# Reading a nanobody interface on a Bacillaceae transposase

The target is a transposase from Bacillaceae, or possibly one domain of it. The site is a largely helical surface where tyrosine, phenylalanine and methionine side chains lie among polar and acidic ones.

Target sequence: MPYHKNKMAAFEAAQNGMRKVTDVYVNLQAMKHDPEFGREVKRFWEEINEAYQQVENADEVASEHQREQLSEFRETLKQYVSELNEYNDLR

The binder is a nanobody, numbered sequentially along its chain rather than by an antibody scheme.

Starting sequence: QVQLVESGGALVQPGGSLRLSCAASGFTIRGRIKRWYRQAPGKEREWVAGMAGPFGKTSYEDSVKGRFTISRDDARNTVYLQMNSLKPEDTAVYYCNVRNDGSYWGQGTQVTVSS

This is the structural model for those sequences.
Amino acid sequence: MPYHKNKMAAFEAAQNGMRKVTDVYVNLQAMKHDPEFGREVKRFWEEINEAYQQVENADEVASEHQREQLSEFRETLKQYVSELNEYNDLR
Amino acid sequence: QVQLVESGGALVQPGGSLRLSCAASGFTIRGRIKRWYRQAPGKEREWVAGMAGPFGKTSYEDSVKGRFTISRDDARNTVYLQMNSLKPEDTAVYYCNVRNDGSYWGQGTQVTVSS
Repeated sequence: MPYHKNKMAAFEAAQNGMRKVTDVYVNLQAMKHDPEFGREVKRFWEEINEAYQQVENADEVASEHQREQLSEFRETLKQYVSELNEYNDLR
Repeated sequence: QVQLVESGGALVQPGGSLRLSCAASGFTIRGRIKRWYRQAPGKEREWVAGMAGPFGKTSYEDSVKGRFTISRDDARNTVYLQMNSLKPEDTAVYYCNVRNDGSYWGQGTQVTVSS
């Protein structure tokens, strides 16, 4: 259905943002005693912020069904922020 | 009341397989970060496997890659760890961990790999 192409593009961008931030999270999870840890924490912060923006952009044009998934994306991002706070406590 | 209960740990010979289960109650595991850790006697607890993100991305500690598989069943509210090609160094208490508002842990299940 070509009518939904712009809505699909915005939603796909949010999905891709969630994939990117999750990849950074997974990399952090595997890092122990790695000298790149601090740089990767900063990257995680940046990707969280980018993903929030992409979710907000998608939410402006989302269907009712898409908004449920975008709400789940926000909940995932909250978990990543919570993980980030835990890393700060380990500092 | 929030609870995680691991099961499936056993004594098994090298090369064998086990499937661990982690049943959650009091909250839904859907969409939550899910992890398995293990702790051998005299060692620190170490991360083994995880599942994160809205698309269920899995990740594994290098020594278990290709042998262990994390999975979930949302309808049964349960996390699994399939362990194949088991080695003596896999001997440990295995713990399930799920992120919610805080971090929830089970009591652990003993896996022993020995001739």

All structures and binding outcomes here are computed, not measured. Each mutant is compared with the baseline, the best design so far, which changes only when a mutation is carried forward.

## The CDR2 loop and its flank

What happens when P54T puts threonine at the tip of the binder's CDR2?

Prediction: Affinity falls sharply. Pro54 rests against target Met18 and Phe73, whereas the mutant has no reliable pose from which to read contacts. Proline may supply both a nonpolar surface and a backbone restraint that the loop needs.

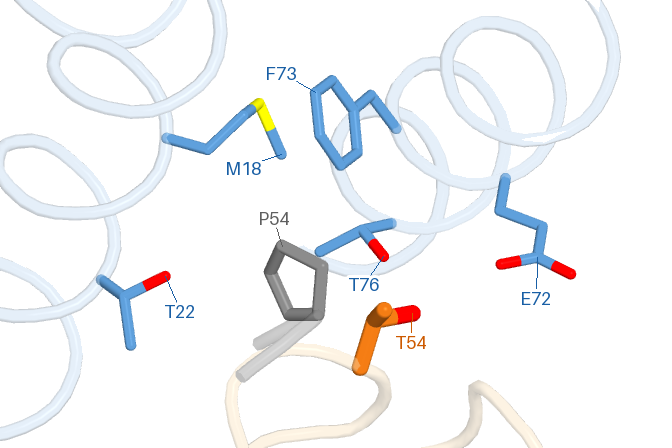
P54T laid onto the baseline pose near target Met18 and Phe73, with the old side chain gray, the new one orange and target residues blue. The close-ups each come from a single predicted structure, whose polar contacts are dashed; some don't hold up in repeat predictions, and the text doesn't count them.

How does S59R, farther along CDR2, compare?

Prediction: Affinity falls. Ser59 touches target Val26. Arginine keeps that contact, reaches target Ala30 and hydrogen-bonds to target Asn27, but binder Lys57 stops packing against target Asp23. The added contacts may not repay the cost of accommodating a long, charged side chain.

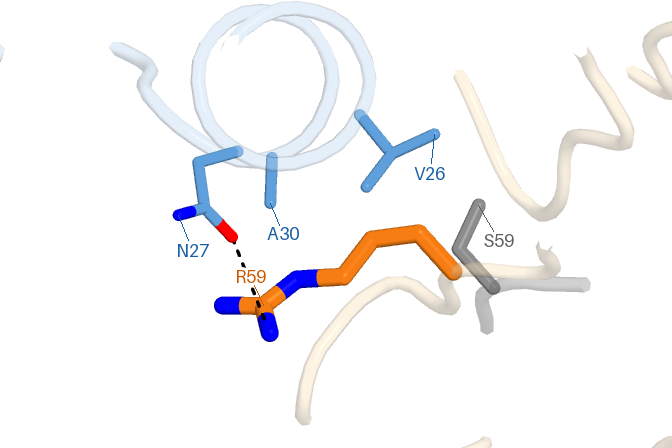
S59R with target Val26, Asn27 and Ala30.

What does P54I do at the CDR2 tip?

Prediction: The mutation brings a large fall in affinity. Isoleucine keeps target Phe73 but trades Met18 for Glu72 and Thr76, and the whole pose shifts. Binder Asp101 gains a salt bridge to target Lys78, while binder Gly31, Ile33 and Trp47 each lose a contact. Nonpolar character alone apparently cannot replace proline's shape.

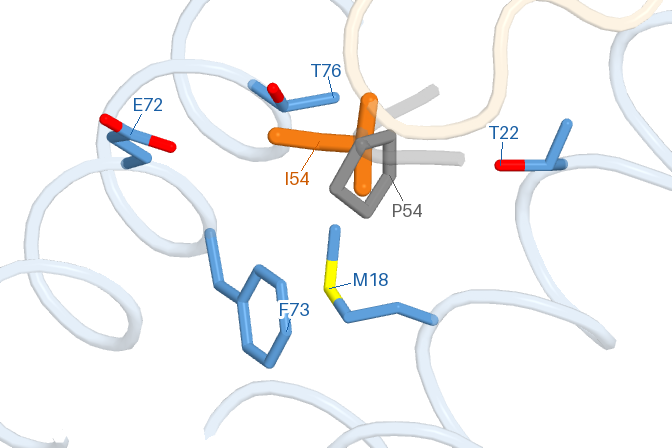
P54I with target Met18, Glu72, Phe73 and Thr76.

## CDR1 and the CDR2 tip

What follows from G31S, which adds a small side chain in CDR1?

Prediction: Affinity is essentially unchanged. Serine keeps the hydrogen bond that Gly31 makes to target Gln79. That bond uses the binder's backbone, which probably explains why either residue serves.

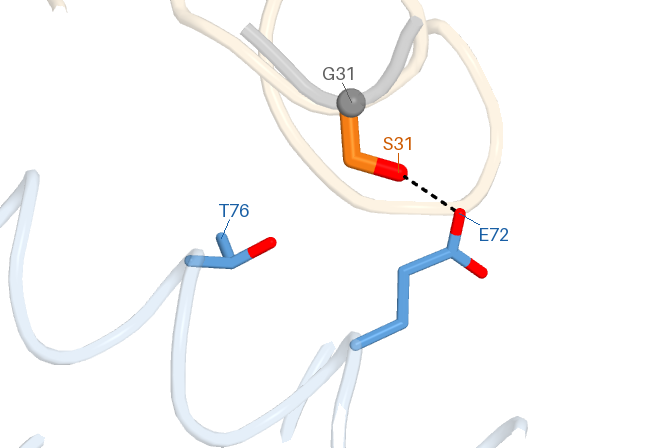
G31S with target Glu72 and Thr76.

How does the binder respond to I33T, also in CDR1?

Prediction: Affinity drops steeply. Ile33 packs against target Tyr25, Gln79, Tyr80 and Glu83, and its backbone bonds to Gln79. Threonine retains the backbone bond and adds hydrogen bonds to Tyr25 and Gln79, but packs only against Tyr25. Binder Gly31, Trp47 and Ser59 also lose contacts. Polar bonds seem a poor exchange for a nonpolar fit here.

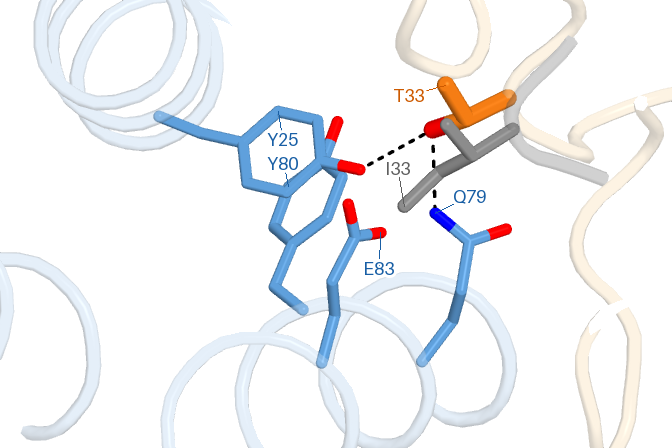
I33T with target Tyr25, Gln79, Tyr80 and Glu83.

What if P54F places an aromatic ring at the CDR2 tip?

Prediction: Affinity falls a long way. No dependable pose emerges to show what replaces proline's contacts with target Met18 and Phe73. Polar, branched and aromatic replacements all fare badly, suggesting that the compact ring or its backbone geometry matters.

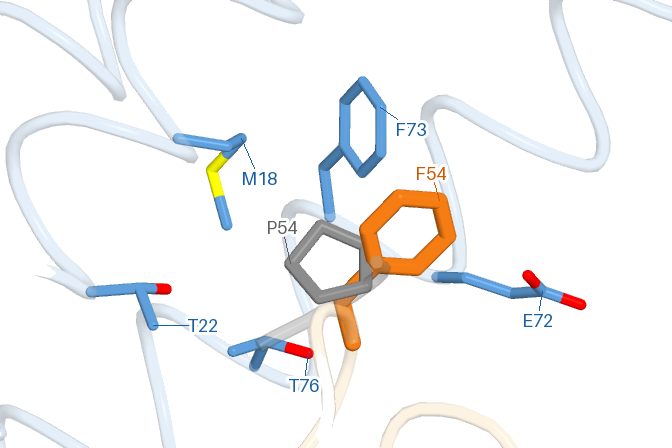
P54F with target Met18, Phe73 and Thr76.

What is the effect of G31H in CDR1?

Prediction: This mutant's affinity falls. Histidine lies against target Glu72 and Glu75 and hydrogen-bonds to Glu75, while the backbone bond moves from target Gln79 to Thr76. Binder Arg32 gains a salt bridge to Glu75, but binder Trp47 loses target Gln29 and Ala30, and binder Pro54 trades target Met18 for Thr76. Unlike serine, the larger ring seems to pull the binder off its other supports.

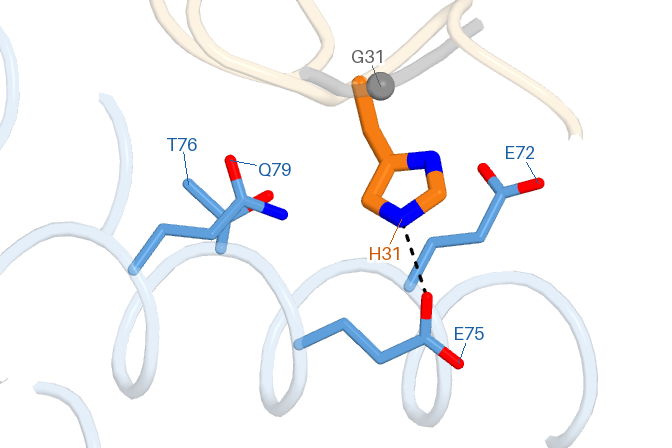
G31H with target Glu72, Glu75, Thr76 and Gln79.

## The charged contacts

How much does K57S, in CDR2, change things?

Prediction: Affinity holds about level. Lys57 lies along target Thr22, Asp23 and Val26 and forms a salt bridge with Asp23. Serine merely grazes Thr22 and Val26, and binder Arg99 loses its hydrogen bond to target Ser82. Neither polar link appears essential, perhaps because water competes well for such partners.

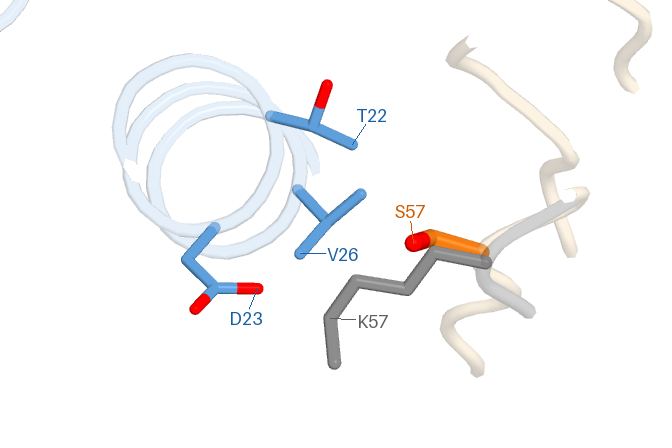
K57S with target Thr22, Asp23 and Val26.

What comes of R30K, an exchange of basic residues in CDR1?

Prediction: Affinity rises, and R30K enters the baseline. Arg30 forms a salt bridge with target Glu72, whereas lysine has no persistent partner on the target. Binder Arg99 also loses its hydrogen bond to target Ser82. These contact changes do not explain the gain.

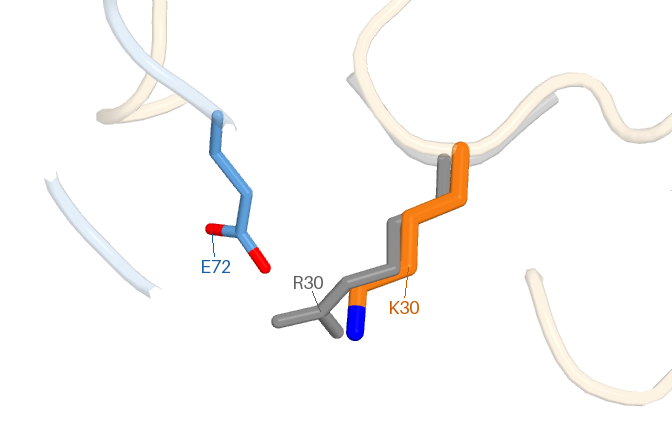
R30K with target Glu72.

Where does R99Q, in CDR3, leave the binder?

Prediction: Affinity falls heavily. Arg99 packs against target Gln79 and Ser82 and forms salt bridges with Glu83 and Glu86. Glutamine still touches Gln79 and hydrogen-bonds to Ser82, but both bridges vanish, as does the bond from binder Arg35 to target Gln29. This acidic pair probably needs a positive partner.

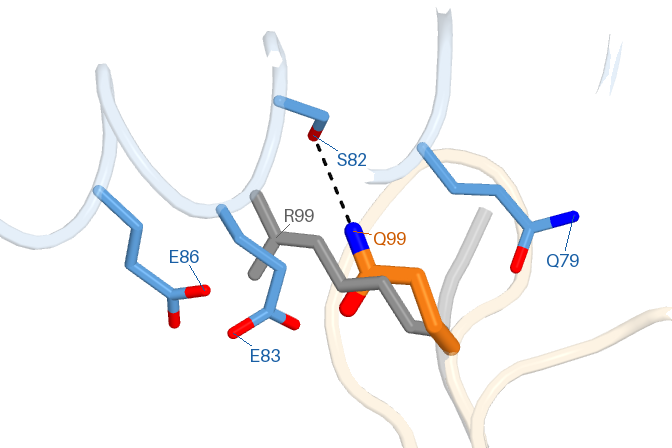
R99Q with target Gln79, Ser82, Glu83 and Glu86.

And R35H, at the end of CDR1?

Prediction: There is a large fall in affinity. Arg35 hydrogen-bonds to target Tyr25 and Gln29 and forms a salt bridge with Glu83. Histidine touches Tyr25 and Gln29 but bonds only to Tyr25, and binder Ile33 loses its own contact with Glu83. Shorter and mostly uncharged, histidine seems unable to link all three target residues.

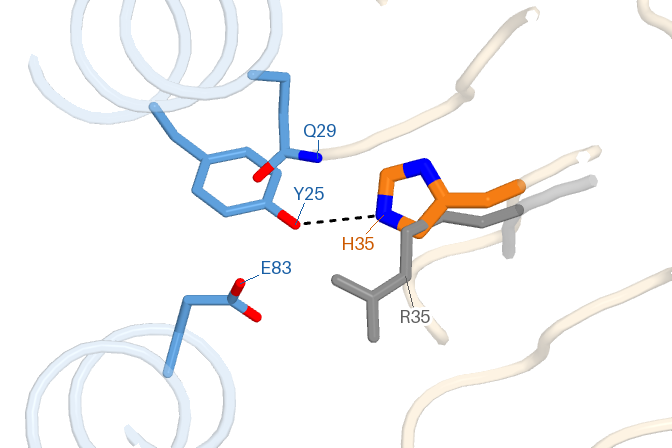
R35H with target Tyr25, Gln29 and Glu83.

## The CDR2 turn

What does F55N do in the CDR2 turn?

Prediction: Affinity declines sharply. Phe55 lies against target Gln15, Arg19 and Phe73, while asparagine makes no lasting contact. Binder Ile33 and Lys57 also lose some packing. A broad ring can cover both the target's phenylalanine and the carbon chains of its polar residues, which a small amide probably cannot.

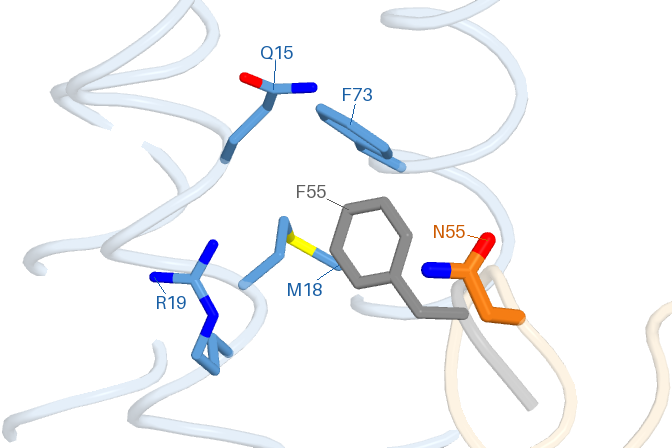
F55N with target Gln15, Met18, Arg19 and Phe73.

How does G53R, earlier in the same turn, fare?

Prediction: Affinity falls far below the baseline. Arginine keeps the backbone hydrogen bond from Gly53 to target Tyr80 but adds no contact of its own. Binder Phe55 gains target Met18, while binder Ile33 loses packing on target Glu83 and binder Lys57 on target Asp23. A bulky charge without a partner is likely costly here.

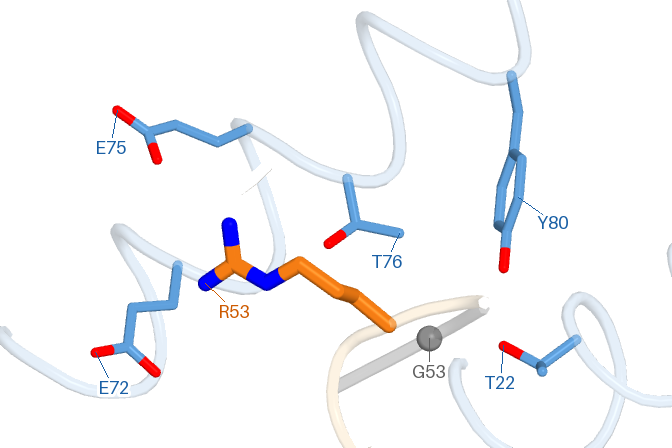
G53R with target Thr22, Thr76 and Tyr80.

What about G53P at that position?

Prediction: Affinity rises, so G53P joins R30K in the baseline. Proline preserves the backbone bond to target Tyr80, adds one to Thr22 and rests against Thr76. As in the arginine mutant, binder Phe55 gains target Met18 and binder Lys57 loses packing on target Asp23, so those changes are unlikely to explain the difference. Proline may fill a small space while steadying the turn.

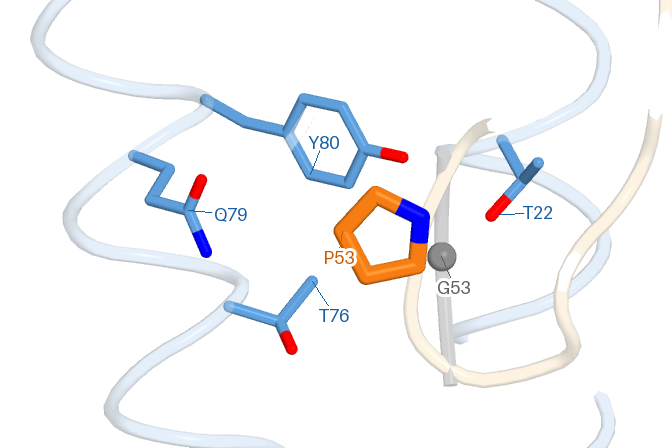
G53P with target Thr22, Thr76 and Tyr80.

## Around the target's tyrosines and Val26

What results from I33Y in CDR1?

Prediction: The fall in affinity is steep. Tyrosine keeps isoleucine's packing on target Tyr25 and Tyr80 and the backbone bond to Gln79, but no longer packs on Gln79 or Glu83. It hydrogen-bonds to target Gln29, which binder Tyr37 ceases to do, and binder Arg32 and Trp47 lose contacts too. The larger ring appears to disturb its neighbors.

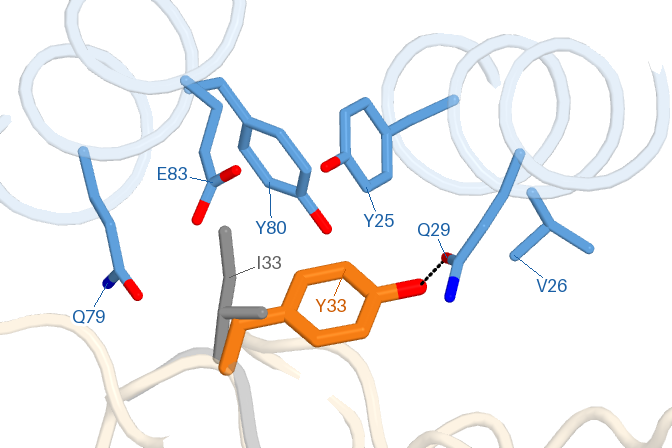
I33Y with target Tyr25, Gln29, Gln79, Tyr80 and Glu83.

How does P53I, in the CDR2 turn, compare with the baseline?

Prediction: Affinity falls markedly, by a wide margin. Isoleucine keeps proline's backbone bonds to target Thr22 and Tyr80 and extends its packing from Thr76 to Gln79 and Tyr80. However, binder Ile33 stops packing on Gln79, and binder Tyr37 loses its bond to target Gln29. As with arginine, extra bulk may crowd the site, and proline's restraint is gone too.

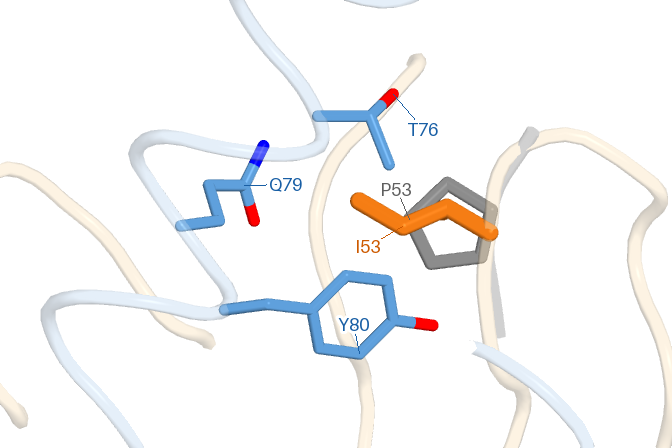
P53I with target Thr76, Gln79 and Tyr80.

What changes with A52S, just before the CDR2 turn?

Prediction: Affinity stays about the same. Ala52 packs against target Tyr25, while serine only brushes Thr22, Tyr25, Val26 and Tyr80. Their similar size probably makes the exchange tolerable.

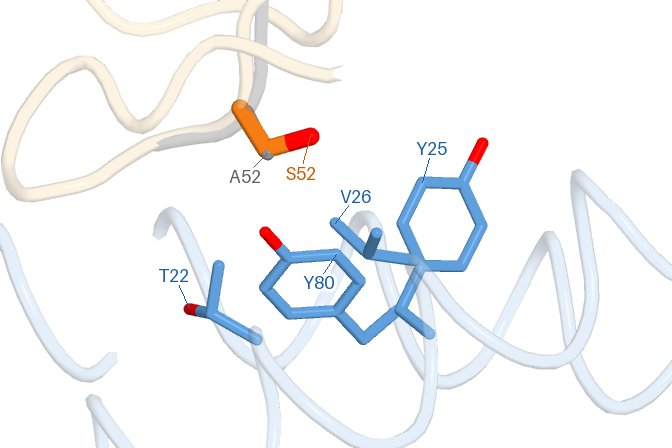
A52S with target Thr22, Tyr25, Val26 and Tyr80.

What does I33N do in CDR1?

Prediction: Affinity falls. Asparagine hydrogen-bonds to target Tyr25 and Glu83, but of isoleucine's packing partners it keeps only Tyr25, and the backbone bond to Gln79 disappears. Binder Arg99 loses its salt bridge to Glu83. All the replacements tried here give up packing, which suggests that isoleucine's nonpolar shape is what counts.

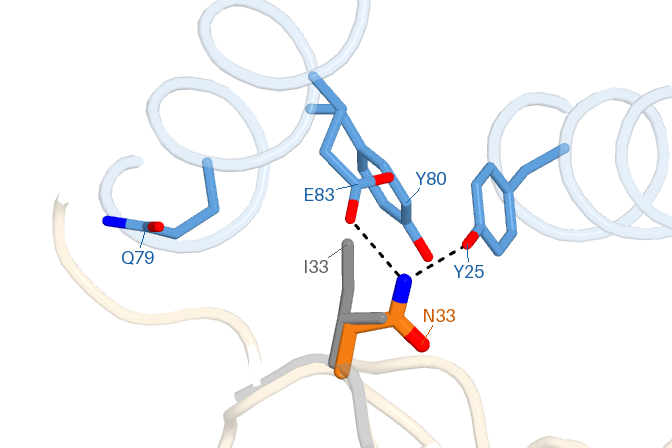
I33N with target Tyr25, Gln79, Tyr80 and Glu83.

What is the result of S59N on the flank of CDR2?

Prediction: Affinity barely moves. Asparagine replaces serine's packing against target Val26 with a hydrogen bond to that residue's backbone, while binder Tyr37 loses its bond to target Gln29. This position seems to accept a modest neutral side chain more readily than arginine.

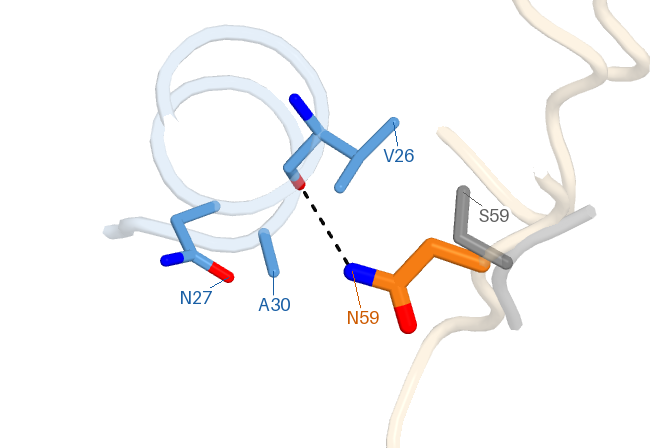
S59N with target Val26, Asn27 and Ala30.

## The whole interface

The best design carries R30K and G53P. Its predicted affinity is far above that of the starting nanobody, and its interface is modelled with confidence.

Final sequence: QVQLVESGGALVQPGGSLRLSCAASGFTIKGRIKRWYRQAPGKEREWVAGMAPPFGKTSYEDSVKGRFTISRDDARNTVYLQMNSLKPEDTAVYYCNVRNDGSYWGQGTQVTVSS

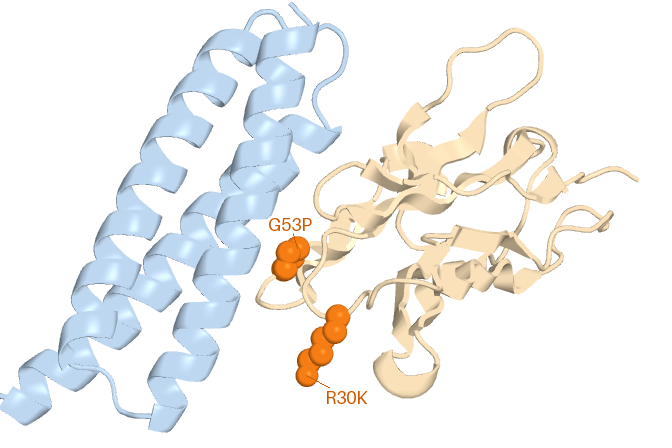
The final complex, with the target pale blue, the binder pale orange and the side chains that differ from the start shown as orange spheres.

The predictions favor close nonpolar packing supported by well-placed positive charges. Binder Ile33 suits the space between target Tyr25 and Tyr80. In CDR2, they favor Pro53 near target Thr22, Thr76 and Tyr80, followed by Pro54 and aromatic Phe55 against target Met18 and Phe73. They also favor binder Arg35 for linking target Tyr25, Gln29 and Glu83, and binder Arg99 for the acidic pair Glu83 and Glu86.

Salt bridges to target Asp23 and Glu72 appear dispensable, and lysine is preferred to arginine at binder position 30. Small residues serve at binder positions 31 and 52, and serine or asparagine at 59. The predictions argue against bulky side chains at binder positions 31, 53 and 59, polar or aromatic replacements for Ile33, and giving up Pro54, Phe55, Arg35 or Arg99, even when the replacement makes new contacts of its own.